# Reading a nanobody interface on hamster pancreatic beta cell growth factor

The target, pancreatic beta cell growth factor from Mesocricetus auratus: EESQKKLPSSRITCPQGSVAYGSYCYSLILIPQTWSNAELSCQMHFSGHLAFLLSTGEITFVSSLVKNSLTAYQYIWIGLHDPSHGTLPNGSGWKWSSSNVLTFYNWERNPSIAADRGYCAVLSQKSGFQKWRDFNCENELPYICKFKV

The starting nanobody: QLQLVESGGGLVQAGGSMRLSCAASGSIKDDVMGWHRQAPGKQRELVAAIKDDRTRYDDSVKGRFTISRDNTKNTVYLQMNSLKVEDTAVYYCARLRPEGFIYYPYWGQGTQVTVSS

Structure prediction before any mutation:
Amino acid sequence: EESQKKLPSSRITCPQGSVAYGSYCYSLILIPQTWSNAELSCQMHFSGHLAFLLSTGEITFVSSLVKNSLTAYQYIWIGLHDPSHGTLPNGSGWKWSSSNVLTFYNWERNPSIAADRGYCAVLSQKSGFQKWRDFNCENELPYICKFKV
Amino acid sequence: QLQLVESGGGLVQAGGSMRLSCAASGSIKDDVMGWHRQAPGKQRELVAAIKDDRTRYDDSVKGRFTISRDNTKNTVYLQMNSLKVEDTAVYYCARLRPEGFIYYPYWGQGTQVTVSS
Repeated sequence: EESQKKLPSSRITCPQGSVAYGSYCYSLILIPQTWSNAELSCQMHFSGHLAFLLSTGEITFVSSLVKNSLTAYQYIWIGLHDPSHGTLPNGSGWKWSSSNVLTFYNWERNPSIAADRGYCAVLSQKSGFQKWRDFNCENELPYICKFKV
Repeated sequence: QLQLVESGGGLVQAGGSMRLSCAASGSIKDDVMGWHRQAPGKQRELVAAIKDDRTRYDDSVKGRFTISRDNTKNTVYLQMNSLKVEDTAVYYCARLRPEGFIYYPYWGQGTQVTVSS
């Protein structure tokens, strides 16, 4: 058990503190931050942002990364947010901090209608860390950075 | 807890130069180090970052600012040349320290830079 420290990686090598999937490196940070401070932290990496999730395979990988950390936290920040704070119609203000086009959707609930809605997004433990939930951006939560070497 | 202490800020006329320093406790050799800034009434933004010999800069400061580090002194520098009024901000040193599977983020208290026209 102690002798085995294998990355679930493809052909890229990620720096210490991160794990490869596809052409990116992912790091789980268990020191809670607000969404904005978490994003700034991730931006320290080259092409770094809070995780922008573009496929079900990537979500499965990220869910496994979180579950393997054995964290007690129920919510983990990802890079989705609505900087318009709901002023744009039909949820069209939501976007990835990375500026990748938002065309793949995996919401746990409609982020535009709940009375207690927030304008940042998390992975929820209730969904096995697979679905996105709107959340108050000022809460301090652990987070996932996605970046290139 | 690891500490980051910024110094070197102050008042400078437009077109002038200033050098910020950030002294870190403990080794910075394996860390990602950087500077963020926050202008009055605005959100904090990345200015520059350095890991090993690789640097990145916000487009608004490219060619004017240079980030560097001295691992023997555990210090990161930001040389700011050709300063503009819009560079007025509180500048924060930032650190991502890898330990095992986790990065640990740290922030300094900030140092004020004021550029007068």

The site includes a target helix bearing Leu40 and Met44, the following loop with His45 and Phe46, a strand around Leu28, and a loop around Gly17. The nanobody meets it with its framework and all three binding loops, CDR1 to CDR3. Numbering is sequential along each chain and follows no antibody scheme.

All structures, gains, losses and ties here are computational estimates, not measurements. Each variant is compared with the parent, the best design up to that point.

## CDR2 and CDR3 at the target's loops

Q: What does R56K do in CDR2?

A: It is predicted to strengthen binding, and the variant becomes the parent. Like arginine, lysine hydrogen-bonds to the backbone of target Gln43 and His45, although it gives up contact with Phe46. A long, positively charged donor seems to suit these backbone groups, but the contacts do not explain lysine's advantage.

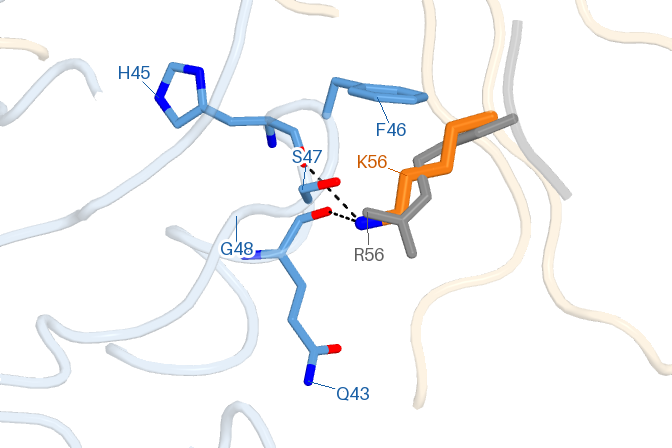
R56K is shown with the old side chain in gray, the new one in orange, and target residues including Gln43, His45 and Phe46 in blue. These views use one predicted model apiece and draw its polar contacts as dashes; the description keeps to bonds found in a majority of the models.

Q: How does Y103M, in CDR3, fare?

A: This mutation is computed to be favorable and is kept. Tyrosine hydrogen-bonds to the backbone of target Gln16 and touches Gly17, Ser27 and His45. Methionine instead lies against Gly17 and Ile29, and its backbone hydrogen-bonds to that of target Leu28. Its flexibility may let CDR3 settle alongside the strand.

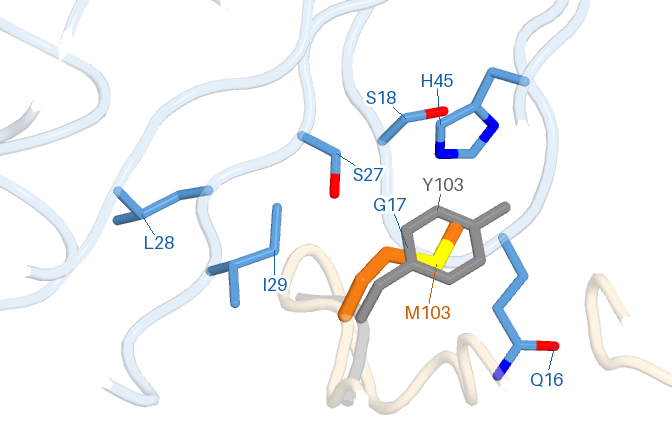
Y103M appears with target Gln16, Gly17, Leu28 and Ile29.

Q: What if R54G removes a CDR2 side chain?

A: Predicted binding is weaker. In the parent, Arg54 rests against target Phe46 and hydrogen-bonds to the backbone of Val149, whereas glycine makes no lasting contact.

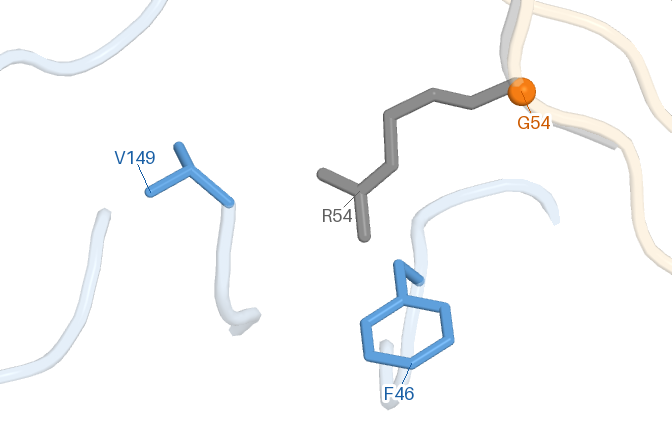
R54G is drawn beside target Phe46 and Val149.

Q: What follows from shortening Lys56 with K56S?

A: The mutation is predicted to destabilize the complex. Serine touches target Phe46 but seems too short to reach the backbone of Gln43 and His45. Binder Arg54 also loses its bond to target Val149.

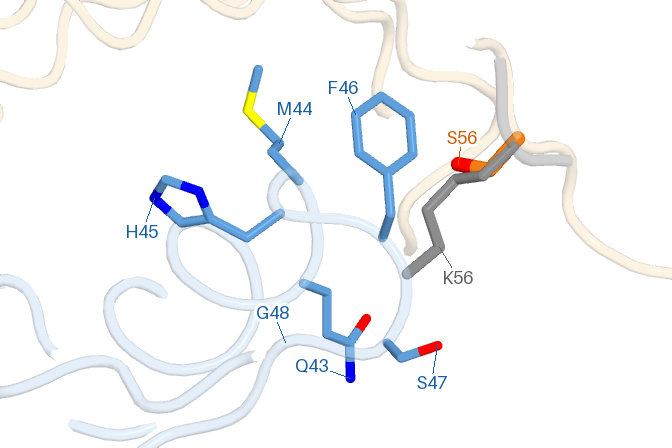
K56S is shown with target Gln43, His45 and Phe46.

Q: Does trimming one carbon from CDR3 with I102V matter?

A: Predicted binding is about the same, so the parent stays. Isoleucine sits against target Leu30, while valine only grazes Gly17, Leu28 and Leu30. Binder Met103 also loses contact with target Ile29, at no evident cost.

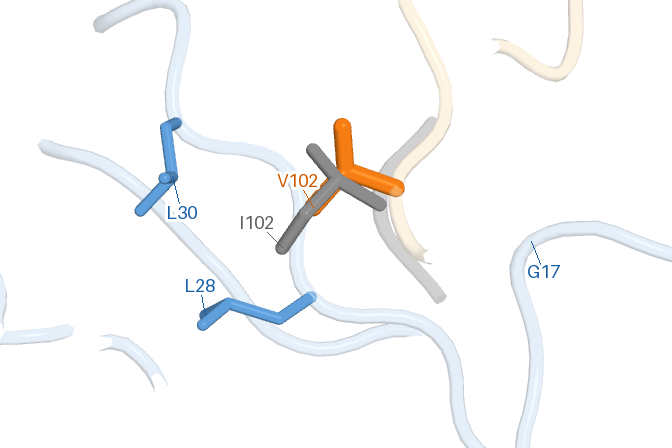
I102V appears near target Gly17, Leu28 and Leu30.

Q: How does R54N, a neutral polar replacement in CDR2, compare?

A: It is computed to be unfavorable. Asparagine can donate hydrogen bonds, yet it holds neither target Phe46 nor Val149, probably because it lacks arginine's reach.

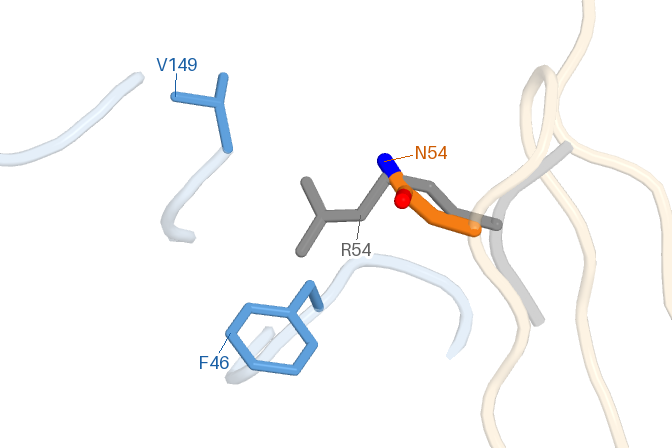
R54N is pictured with target Phe46 and Val149.

Q: What happens when F101M replaces a CDR3 ring with a flexible chain?

A: The computed effect is neutral, and Phe101 is retained. Contact moves from target Ser69 to Val19, apparently an even trade.

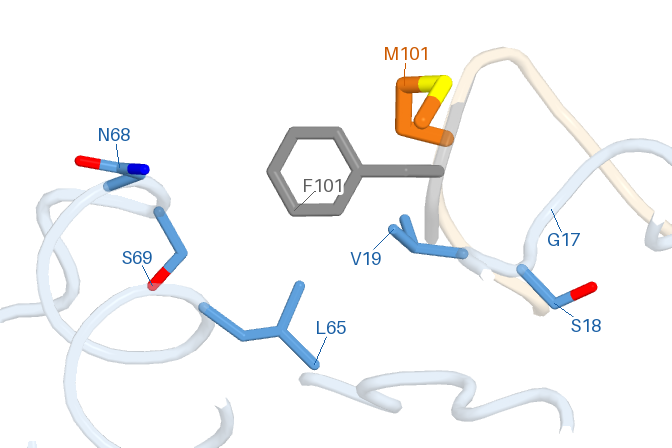
F101M is shown among target Val19, Leu65, Asn68 and Ser69.

Q: What about M103F, which returns a ring to position 103?

A: It is predicted to weaken binding. Phenylalanine touches target Pro15, Gln16, Gly17, Ser27 and His45, but the Ile29 contact and backbone bond to Leu28 disappear. Tyrosine lacks these too, suggesting that pairing with the strand matters more than broad contact.

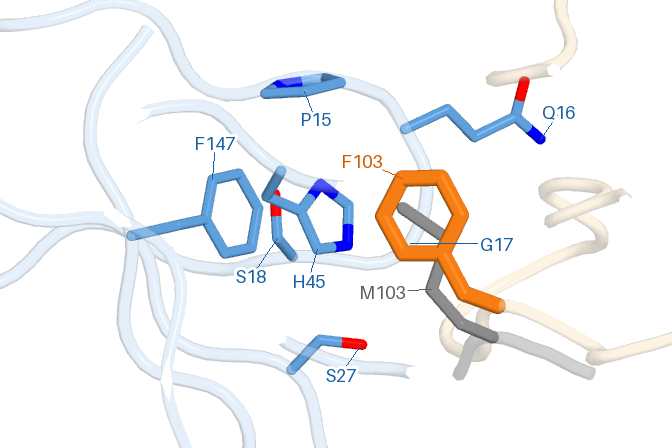
M103F appears with target Pro15, Gln16, Gly17, Ser27 and His45.

Q: How does the hydrophobic CDR2 mutation R54V do?

A: Predicted binding is weaker. Valine keeps neither the contact with target Phe46 nor the bond to Val149. Glycine, asparagine and valine all point to a need for length, and perhaps charge.

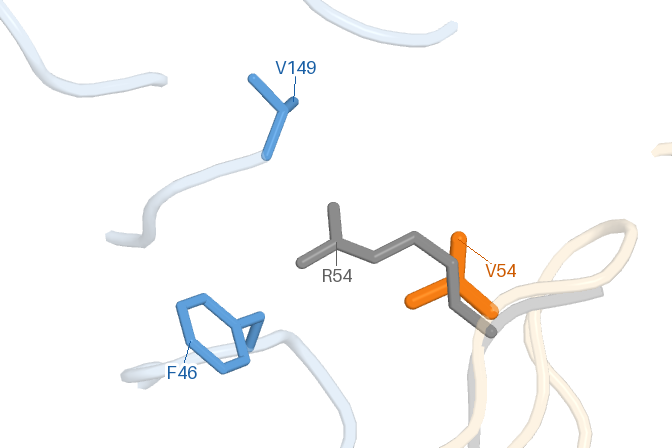
R54V is drawn next to target Phe46 and Val149.

## Where the target's helix meets its strands

Q: What does L96Y do near the start of CDR3?

A: It is predicted to destabilize the complex severely. Leu96 nestles against target Met44 and His45, where a tyrosine may not fit. The variant cannot be placed reliably on the target, so its contacts are unknown.

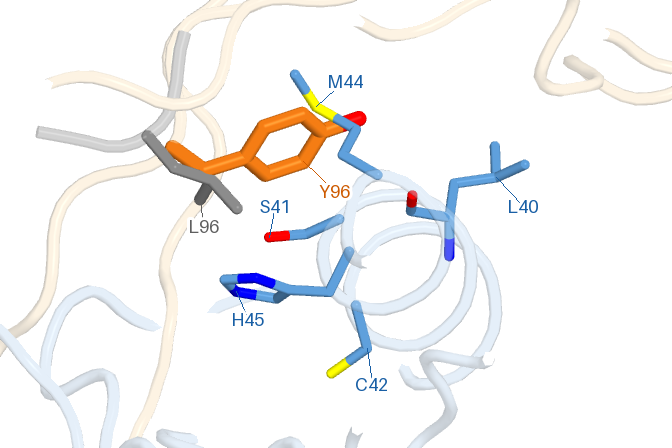
The L96Y variant is laid onto the parent's pose beside target Met44 and His45.

Q: And P105S, at the other end of CDR3?

A: Predicted binding is much stronger, making this the new parent. Proline's nonpolar contacts with target Ile29 and Ile31 give way to a hydrogen bond with Tyr143. Binder Met103 gains a backbone bond to target Leu30 while losing Ile29, and binder Phe101 reaches target Asn68. The new bonds, perhaps helped by a freer backbone, appear to outweigh the losses, which include the bond from binder Arg54 to target Val149.

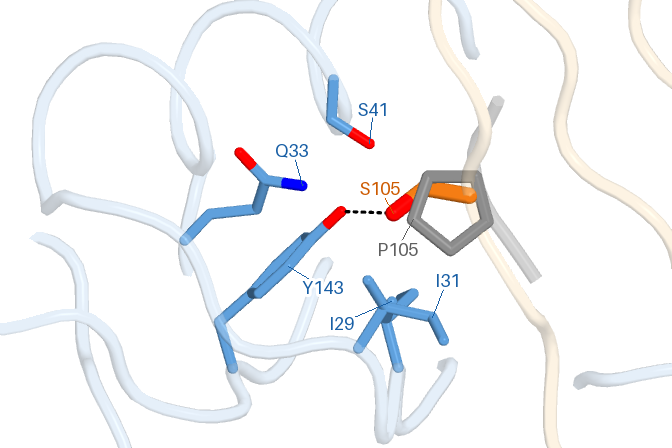
P105S is shown with target Ile29, Ile31 and Tyr143.

Q: What comes of adding a ring to CDR1 with G34Y?

A: It is computed to be highly unfavorable. Glycine only brushes target Met44. Tyrosine reaches Ile31 and hydrogen-bonds to Ser41, but the nanobody shifts. Despite new contacts elsewhere, binder Val32 and His36 both lose target Met44, and His36 also loses Leu40. Glycine probably leaves room for the helix to sit close.

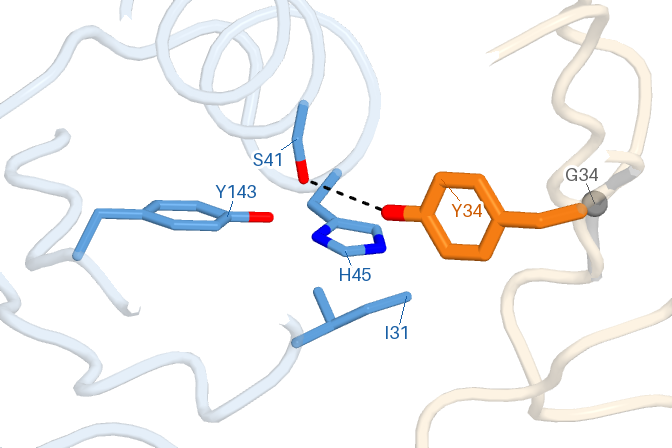
G34Y appears near target Ile31 and Ser41, with the parent laid onto the variant's pose.

## Along CDR3

Q: Is leucine equivalent to methionine in M103L?

A: No, it is predicted to weaken binding. Leucine keeps target Gly17 and the backbone bond to Leu28, and adds Ser27 and Ile29, but loses His45 and the bond to Leu30. Branching may disturb the loop's alignment with the strand.

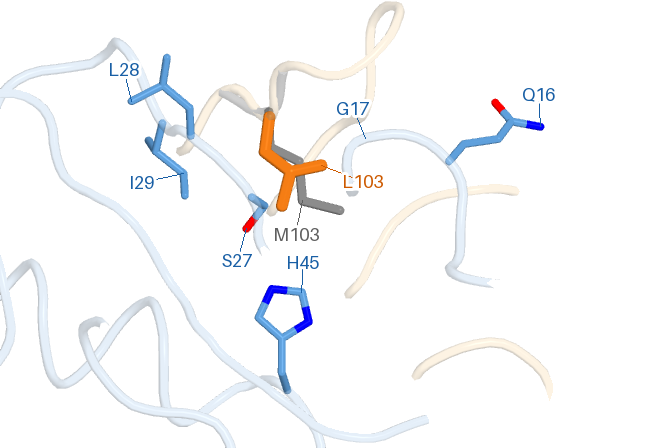
M103L is pictured with target Gly17, Ser27, Leu28, Ile29 and His45.

Q: What is the effect of a negative charge, introduced by S105D?

A: Predicted binding is far weaker. Serine hydrogen-bonds to target Tyr143, while the aspartate variant has no dependable binding arrangement. One plausible cause is the cost of burying a charge near target Ile29 and Ile31.

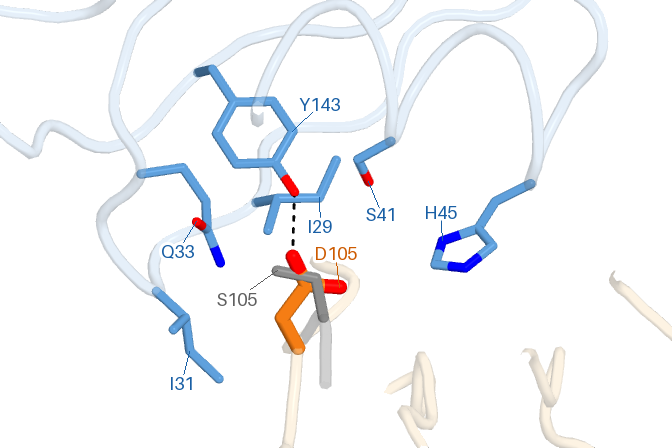
S105D is drawn with target Ile29, Ile31 and Tyr143.

Q: How does I102V behave now that the parent carries Ser105?

A: It is predicted to stabilize the complex and is carried forward. Valine contacts target Leu28 as well as Leu30. Binder Met103 regains target Ile29 and binder Tyr104 meets Leu30, although binder Phe101 loses target Val19. Only P105S separates this background from the one where I102V is neutral, so serine may position the loop to suit the smaller residue.

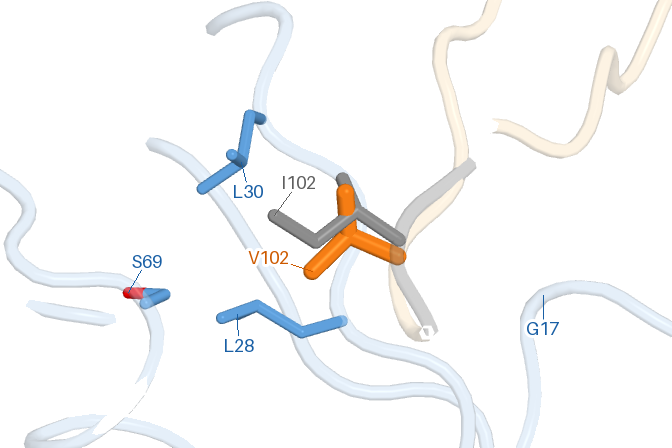
I102V is shown with target Gly17, Leu28, Leu30 and Ser69.

Q: What happens when P98Y replaces the other CDR3 proline?

A: It is predicted to weaken binding greatly. Tyrosine keeps proline's contact with target Gln16 and adds Gly17, but binder Phe101 loses target Leu65, Asn68 and Ser69. Proline may hold the bend that presents Phe101 to that helix.

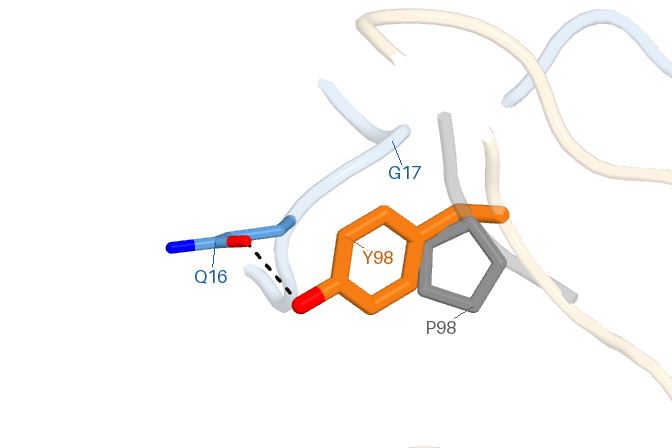
P98Y appears beside target Gln16 and Gly17.

## The whole interface

The best design combines R56K, I102V, Y103M and P105S. Its predicted binding is much stronger than that of the starting nanobody, and its interface is modelled with confidence.

Its sequence: QLQLVESGGGLVQAGGSMRLSCAASGSIKDDVMGWHRQAPGKQRELVAAIKDDRTKYDDSVKGRFTISRDNTKNTVYLQMNSLKVEDTAVYYCARLRPEGFVMYSYWGQGTQVTVSS

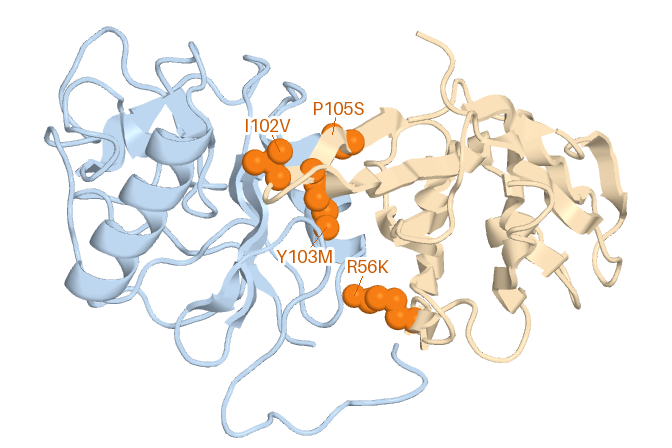
The final complex has the target in pale blue, the binder in pale orange, and the mutated side chains as orange spheres.

The predictions favor a CDR3 whose backbone bonds to target Gly17, Leu28 and Leu30. Among the residues tried, they prefer flexible methionine at binder position 103, small, neutral serine at 105 for target Tyr143, and valine at 102 once that serine is present. Pro98 appears to support the loop, while position 101 accepts phenylalanine or methionine in the background tested.

Around target Leu40, Met44 and His45, they favor a close fit from binder Val32, His36 and Leu96, with glycine at 34. In CDR2 they prefer long, positive side chains: Arg54 against target Phe46, and Lys56 for the backbone of Gln43 and His45. They argue against short residues at 54 and 56, rings or leucine at 103, aspartate at 105, and tyrosine at 34, 96 or 98.